# Editing an antibody Fv against a Pseudomonas CSD domain-containing protein

Target, a CSD domain-containing protein from Pseudomonas: MSEAKVAKVKMFNTKLKAGFLDYEIDEDDVVLPSEAVGSLDLKNGDEVSFEVIKKGDKHHATNVKLK

Starting Fv, with VH and VL each numbered sequentially: VH: QVQLVQSGAEVKKPGASVKVSCKASGFTFTEYLIHWVRQAPGQRLEWMGWIRPFDGETIYDAKFQGRVTITRDTSASTAYMELSSLRSEDTAVYYCARDNTIEPDNEVWGQGTLVTVSS VL: DIVMTQSPDSLAVSLGERATINCKSSQSLYDENFGSILLAWYQQKPGQPPKLLIYWADKRASGVPDRFSGSGSGTDFTLTISSLQAEDVAVYYCKQDNYKDTFGGGTKVEIK

The predicted pose of the binder on its target:
């Protein structure tokens, strides 16, 4: 059984509605893509729960919820 | 394999409109802003605007507000830039580019589209 | 809107010598939500689209030679080519990535 991960939003770009999470995999922070943000009103420092998928060489957050 | 492929060169008369396409492949189109940038011969780069493909939001540089329309078709992974009321000074190479602000090493530019406006 | 002023307009430098290009923004490019400086440097050769050199003011893009470096904060930024090579002949642009993007006017670098 896997549990949702928790991290803070980091380096958020308000025009793209995307950024990173302060959660490191393979020396890279997890990407917080705009699709995962959707209608959420996020900003740097917000704490979220999420799951990780691998897209190419990057890790992306999915199922993102504000905590 | 990640690329942006633009439509071919155009020759237009003053007063006409042009619509340039920019087809994305090799990445998820809705995850990145698409920018349009032009460059007249021997001139500086000029940013025209961006579109956020997942919801279609656009922002334009004030110089082009009212003449430029940026759209997208997510099912075709394609962005479009239409410039109306063309003048000779609109002669330029028009580029599309994938935003790289949050993923800088993933820079992607289209090959450019020459639009020539002459009487 | 943010105005980007780039200097000089052109620069002639001997092979192996240092080239220094300056860029000034009309307001701070530090973005508190992003937590970094939204300033990039691009290289453009004739007939080609621009190529990213430096992002977030001082980070070198992958595959960019060590002789390229970026520095600065707030409103004043510098691109340095520590030892100019023949393939570095190009036009260089700074760009701010705030809400609307803005390019500087460009600096043409030539071999003296």
């Amino acid at each position: 059984m896997s549990e949702a991960k928790v991290a803070k939003v980091k380096m958020f770009n308000t025009k793209l509605k995307a950024g990173f999470l302060d959660y490191e995999i393979d020396e890279d922070d997890v990407v917080l893509p705009s699709e995962a943000v959707g209608s959420l009103d996020l900003k740097n420092g917000d704490e979220v729960s999420f799951e990780v998928i691998k897209k190419g060489d990057k890790h992306h957050a999915t199922n993102v919820k504000l905590k | 394999q990640v690329q942006l492929v633009q439509s071919g060169a155009e020759v237009k008369k003053p007063g006409a409109s042009v619509k340039v396409s920019c087809k994305a492949s090799g990445f998820t189109f809705t995850e990145y802003l698409i920018h349009w940038v032009r460059q007249a011969p021997g001139q500086r780069l000029e940013w025209m605007g961006w579109i956020r493909p997942f919801d279609g939001e656009t922002i334009y540089d004030a110089k082009f507000q009212g003449r430029v329309t940026i759209t997208r078709d997510t099912s075709a992974s394609t962005a479009y830039m239409e410039l109306s009321s063309l003048r000779s000074e609109d002669t330029a190479v028009y580029y599309c580019a994938r935003d790289n602000t949050i993923e800088p090493d993933n820079e992607v530019w289209g090959q450019g589209t020459l639009v020539t406006v002459s009487s | 809107d943010i105005v980007m002023t780039q200097s000089p307009d052109s620069l002639a430098v001997s092979l192996g010598e240092r080239a220094t290009i300056n860029c000034k923004s009309s307001q701070s490019l530090y973005d508190e939500n992003f937590g970094s400086i939204l300033l990039a440097w691009y290289q453009q050769k004739p007939g080609q689209p621009p190529k990213l050199l430096i992002y977030w003011a001082d980070k070198r893009a992958s595959g960019v030679p060590d002789r390229f470096s970026g520095s600065g904060s707030g409103t004043d930024f510098t691109l340095t080519i520590s030892s100019l090579q023949a393939e570095d002949v190009a036009v260089y642009y700074c760009k701010q990535d705030n809400y609307k993007d803005t390019f500087g006017g460009g600096t043409k670098v030539e071999i003296k």

Every structure and binding effect described here is predicted by computation, and none is measured.

## 1. VL S36T and VL Y99D

The first step combines two edits at the margin of the interface. VL S36, in CDR-L1, grazes target M11, while VL Y99, in CDR-L3, only brushes target K15.

The predicted effect is negative, and the starting design remains the parent. VL T36 has no lasting contact, and VL D99 forms no salt bridge with K15 despite its complementary charge. VH I102 also loses target L16. Either edit could be responsible.

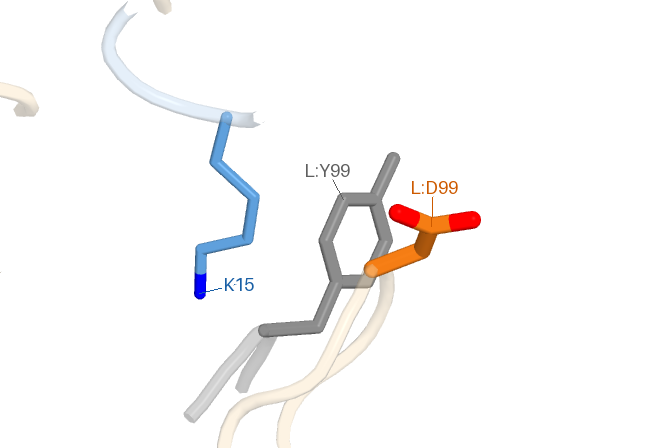
VL Y99D near target K15, with the old side chain in gray, the new one in orange and target residues in blue. Here and below, any dashes link polar atoms that lie close in one sampled model; the text goes by what most predictions agree on, which may be fewer bonds.

## 2. VH L33M and VL S36F

VH L33, in CDR-H1, rests against the target's loop residues K15 and L16. Its replacement by methionine is paired with a phenylalanine at VL S36, which lightly touches target M11.

This variant is inferior by the score and is discarded. VH M33 keeps both partners. VL F36 now lies against M11, but VL W56 no longer does, so the new ring may merely trade one contact for another. The two edits cannot be judged separately.

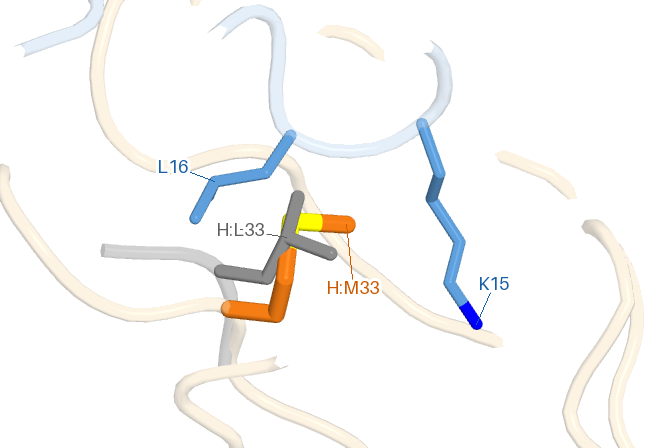
VH L33M beside target K15 and L16.

## 3. VL N33L and VL F34Y

Both of these CDR-L1 residues hydrogen-bond through their main chains to the backbone of target F12. VL N33 also contacts target T14, and the ring of VL F34 leans on M11 and N13 in the same strand as F12.

The predicted effect is strongly negative, and the parent stands. The variant cannot be placed on the target with confidence, so its contacts are unknown. Changing both residues may unsettle the loop's pairing with the strand.

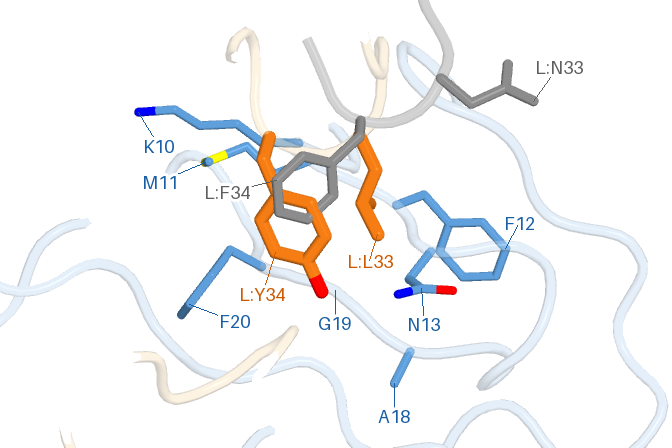
VL N33L and VL F34Y, laid onto the parent's pose, with target K10 to N13 and A18 to F20.

## 4. VH T101G

This edit removes the side chain of VH T101, a CDR-H3 residue in marginal contact with target N13.

By the score, the variant is level with the parent, and it is not adopted. VH G101 skims target N13 and L16, while VL N33 exchanges its hydrogen bond to target F12 for one to the backbone of N44. The threonine side chain apparently contributes little.

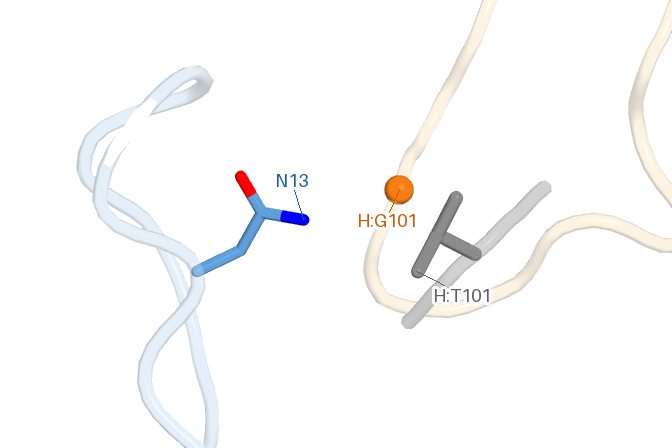
VH T101G next to target N13.

## 5. VH E31I

VH E31, in CDR-H1, forms a salt bridge with target K55 but also sits near the like-charged target E35. Isoleucine removes both the attraction and the repulsion.

The variant proves inferior by the score, so glutamate stays. VH I31 contacts target P33 and hydrogen-bonds through its backbone to S34, while VL F34 loses target N13. The salt bridge is probably worth more than these new contacts and the relief from E35.

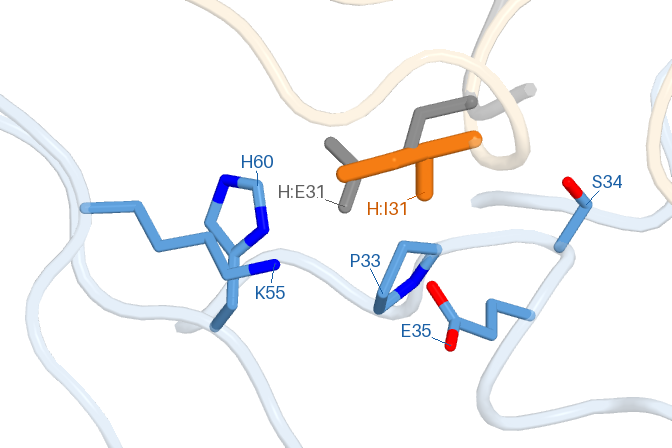
VH E31I among target P33, S34, E35, K55 and H60.

## 6. VL F34Y

The tyrosine edit now appears alone. It adds a hydroxyl to VL F34, which lies against target M11 and N13 and pairs with the backbone of F12.

Its predicted effect is negative, and it is rejected. VL Y34 retains only N13, and a new hydrogen bond from VH T101 to that residue does not compensate. The hydroxyl may shift the ring enough to disturb the main chain. The penalty is smaller than in step 3, which suggests that VL N33L added to the loss there.

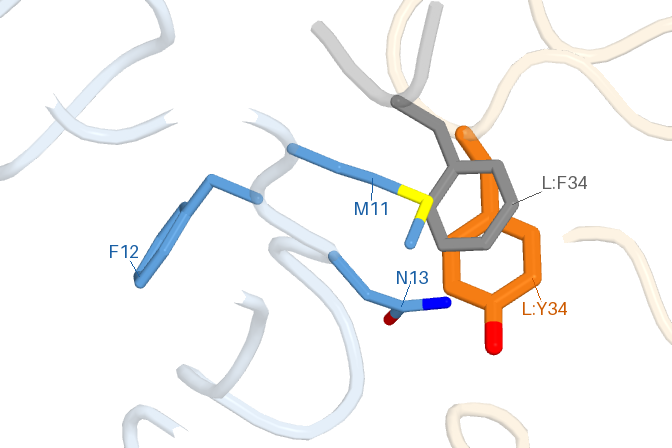
VL F34Y alongside target M11, F12 and N13.

## 7. VH T30N

VH T30, in CDR-H1, just reaches the target's helical residues S34 and E35. Asparagine substitutes one small polar side chain for another.

The predicted effect is neutral, leaving the parent unchanged. VH N30 makes the same glancing contacts, as might be expected at the rim of the site.

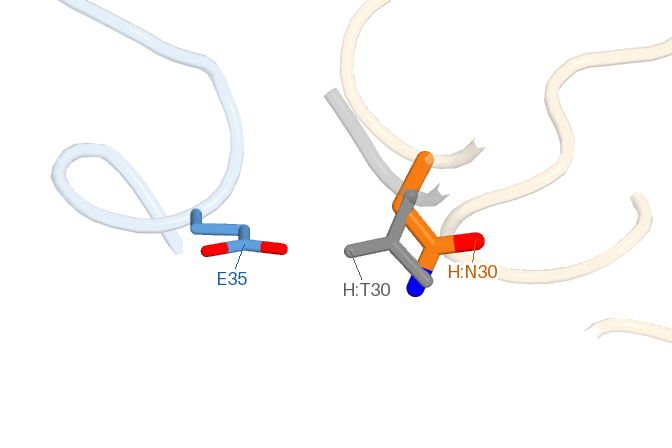
VH T30N near target E35.

## 8. VH T101P and VL N98Q

Proline replaces VH T101, which grazes target N13. In CDR-L3, glutamine replaces VL N98, whose backbone hydrogen-bonds to target K15.

The pair is superior by the score, and both edits enter the parent. VH P101 nestles against target N13 and L16, whereas VL Q98 keeps only a faint contact with K15. VH I102 gives up target L16, and VL N33 loses its backbone bond to target F12. Proline may fill a small space while stiffening CDR-H3, but the gain belongs to the two edits together.

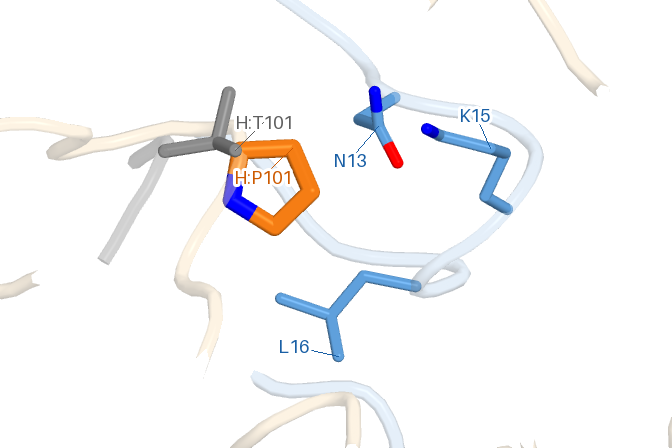
VH T101P with target N13, K15 and L16.

## 9. VH P101F

Phenylalanine puts a large aromatic group in place of VH P101, the compact ring against target N13 and L16.

Here the predicted effect is negative, and proline is retained. VH F101 keeps both contacts and extends to target A18, G19 and F20, while VH I102 moves from F20 to V31. The ring seems to compete with its neighbour for the same surface, so its wider reach need not mean a better fit.

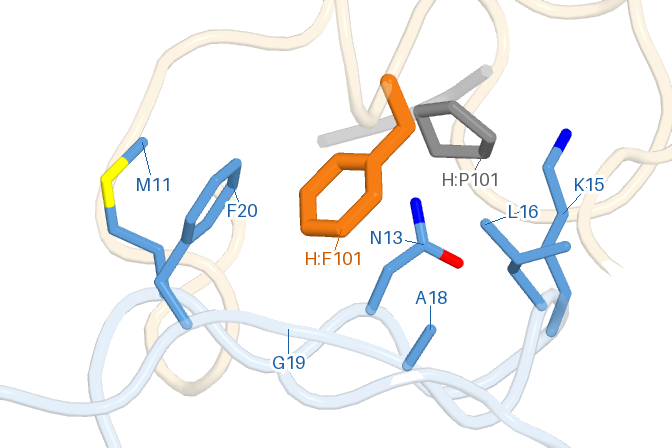
VH P101F with target M11, N13, K15, L16 and A18 to F20.

## 10. VH P101V

Valine is nonpolar and close in size to VH P101, which contacts target N13 and L16, but its side chain does not close onto the backbone.

The edit is inferior by the score and is dropped. VH V101 touches the same residues, and the VL Y99 backbone gains a hydrogen bond to target K15. These contacts do not explain the loss, which may reflect the removal of proline's restraint on the loop.

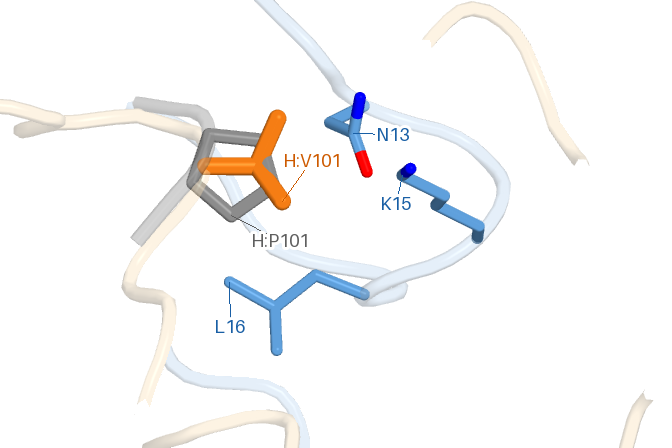
VH P101V beside target N13, K15 and L16.

## 11. VH E103F

VH E103, in CDR-H3, makes a salt bridge with target K58. The edit exchanges this charge for an aromatic ring.

The predicted effect is positive, and VH F103 joins the parent. The ring lies against target F20, V31 and K58, and VL N33 recovers its backbone bond to target F12. F20 and V31 offer a nonpolar patch that the lysine's aliphatic stem can extend. Covering it is likely worth more than an exposed ion pair.

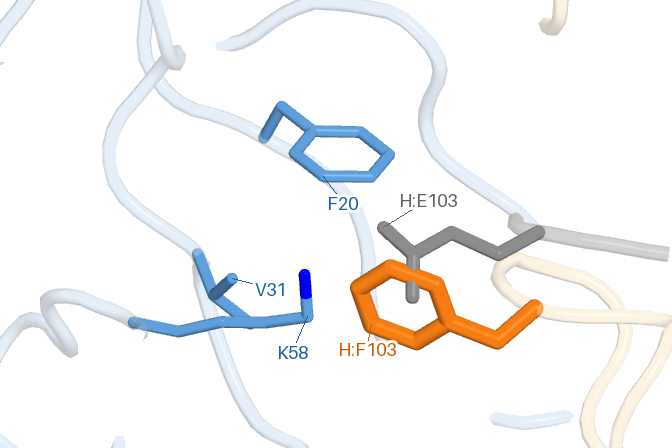
VH E103F with target F20, V31 and K58.

## 12. VH P101H

This step places a polar ring, histidine, where VH P101 meets target N13 and L16.

By the score the variant is inferior, and the parent keeps its proline. VH H101 hydrogen-bonds to N13 and contacts target K15, but leaves L16. Aromatic, aliphatic and polar replacements have each fallen short, consistent with a preference for proline's compact shape and constrained backbone.

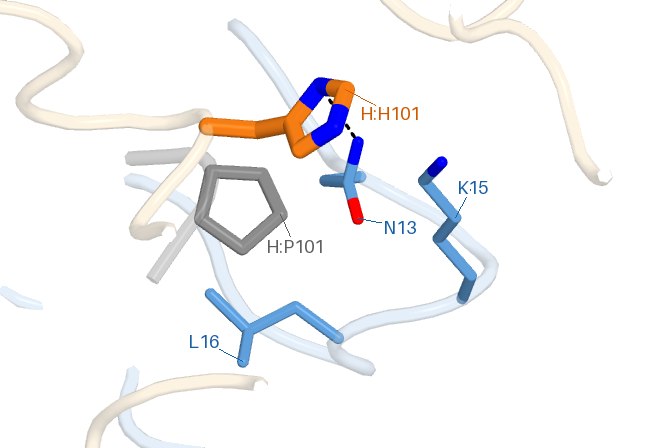
VH P101H near target N13, K15 and L16.

## 13. VH I102V and VH F103E

VH I102, which covers target A18, G19 and F20, is shortened to valine. At the same time, VH F103, against target F20, V31 and K58, reverts to glutamate.

Together they have a negative predicted effect, and neither is kept. VH V102 no longer reaches A18. VH E103 restores the K58 salt bridge and still touches F20, but loses V31, and VL N33 loses its backbone bond to target F12. Thinner nonpolar coverage is a plausible cause, though the share of each edit is unknown.

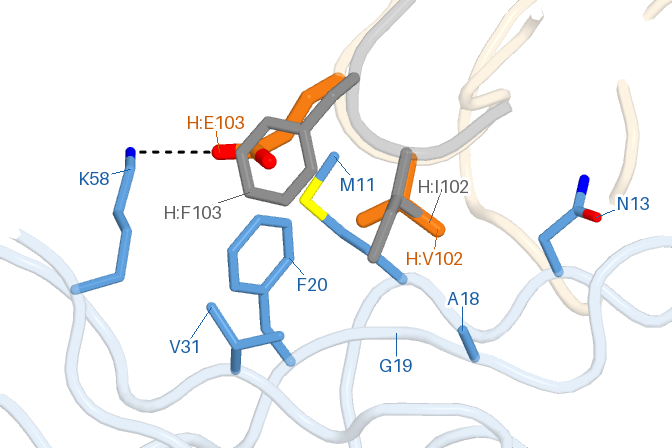
VH I102V and VH F103E with target residues including A18, G19, F20, V31 and K58.

## 14. VL N33S

In the current parent, VL N33 pairs with the backbone of target F12, and both contacts and hydrogen-bonds to the loop residue N44. Serine is shorter but still polar.

The two designs are about equal by the score, so asparagine remains. VL S33 preserves the main-chain pairing, adds a side-chain hydrogen bond to the F12 backbone and bonds to N44 through its own main chain. Either small polar residue appears able to serve here.

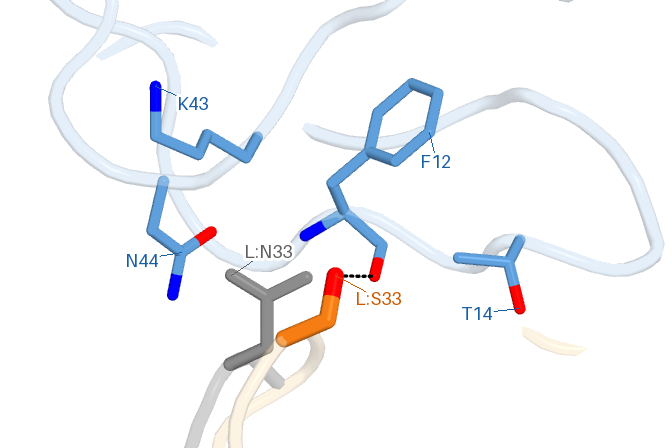
VL N33S among target F12, T14, K43 and N44.

## 15. VL G35R

VL G35 follows the strand-pairing residues of CDR-L1 and has no persistent contact with the target. Arginine introduces a long, positively charged side chain.

The variant is superior by the score and becomes the parent. VL R35 hydrogen-bonds to the backbone of target K10. The VL E32 backbone gains a bond to target N44, and VL F34 settles against target F12, although VL N33 loses its packing with N44. Arginine probably extends the loop's hold along the strand, reaching the main chain despite the lysine's like charge.

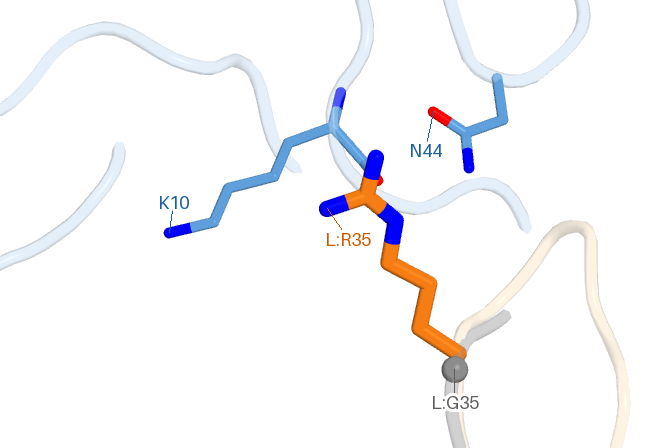
VL G35R with target K10 and N44.

## 16. VL D101F

VL D101, in CDR-L3, forms a salt bridge with target K15. As in step 11, phenylalanine replaces an acid paired with a lysine.

The predicted effect is negative, and aspartate is retained. VL F101 finds no stable partner, and VL E32 loses its bond to target N44. The ring seems to have no nonpolar patch within reach, so the ion pair is surrendered with little in return.

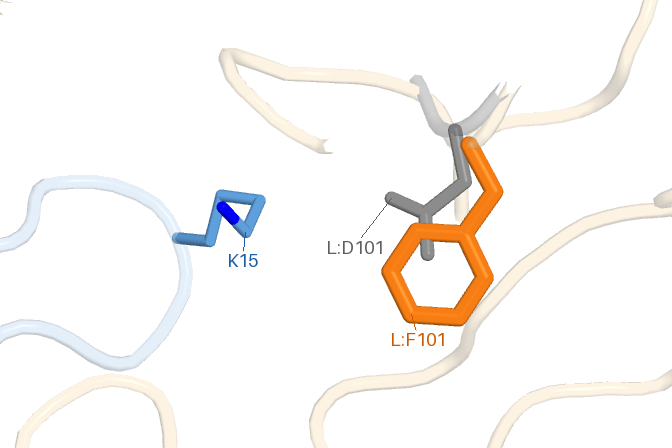
VL D101F near target K15.

## 17. VH F103E

This edit alone returns glutamate to VH F103, whose ring contacts target F20, V31 and K58.

The reversion is inferior by the score, so phenylalanine stays. VH E103 regains the K58 salt bridge but leaves F20 and V31. In CDR-L1, the bonds from VL E32 to target N44 and from VL R35 to target K10 also disappear. The result agrees with step 11 and suggests that the ring helps to steady the whole pose.

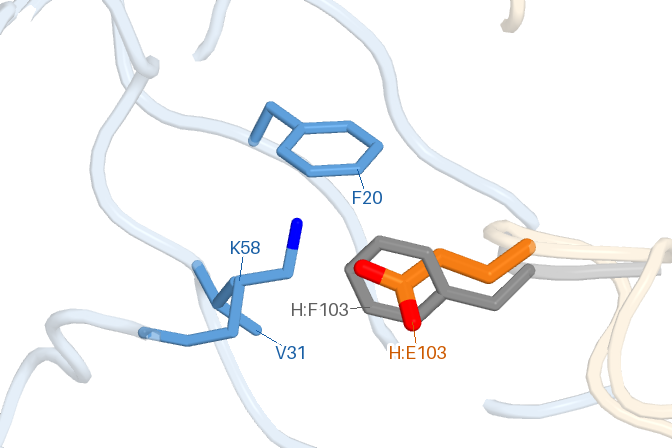
VH F103E beside target F20, V31 and K58.

## The resulting design

The best design is the parent established in step 15, carrying VH T101P, VH E103F, VL G35R and VL N98Q. It is far superior to the start by the score, and its interface is predicted with confidence.

Final sequence: VH: QVQLVQSGAEVKKPGASVKVSCKASGFTFTEYLIHWVRQAPGQRLEWMGWIRPFDGETIYDAKFQGRVTITRDTSASTAYMELSSLRSEDTAVYYCARDNPIFPDNEVWGQGTLVTVSS VL: DIVMTQSPDSLAVSLGERATINCKSSQSLYDENFRSILLAWYQQKPGQPPKLLIYWADKRASGVPDRFSGSGSGTDFTLTISSLQAEDVAVYYCKQDQYKDTFGGGTKVEIK

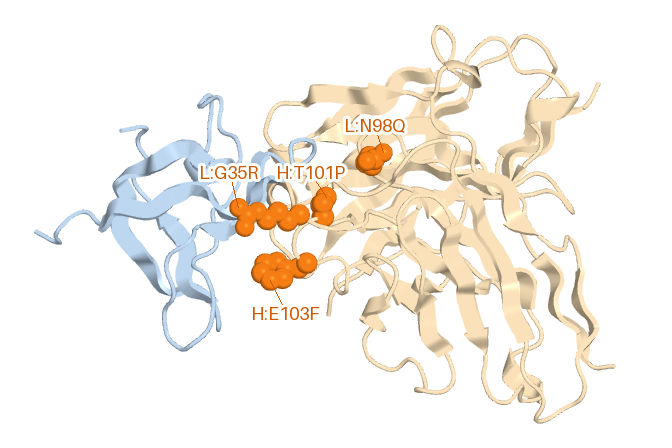
The whole final complex, with the target in pale blue, the binder in pale orange and side chains that differ from the start as orange spheres.

## What the target wants from a binder

The predictions favor nonpolar coverage by CDR-H3: proline at VH 101 against target N13 and L16, isoleucine at VH 102 over A18 to F20, and phenylalanine at VH 103 on F20, V31 and K58. Along the target's K10 to N13 strand, they favor a small polar residue at VL 33, phenylalanine at VL 34 and arginine at VL 35, combining backbone hydrogen bonds with packing on M11.

Target K15 is enclosed by VH L33, W50 and R52 and by VL D97, Y99 and D101, although only the last of these is tested by a single edit. The predictions favor keeping that acid, along with VH E31 opposite target K55.

They disfavor replacing the VH 101 proline, adding a hydroxyl to VL F34 (especially together with leucine at VL 33) and trading away a salt bridge, unless the new side chain can cover a nonpolar patch like that at target F20 and V31.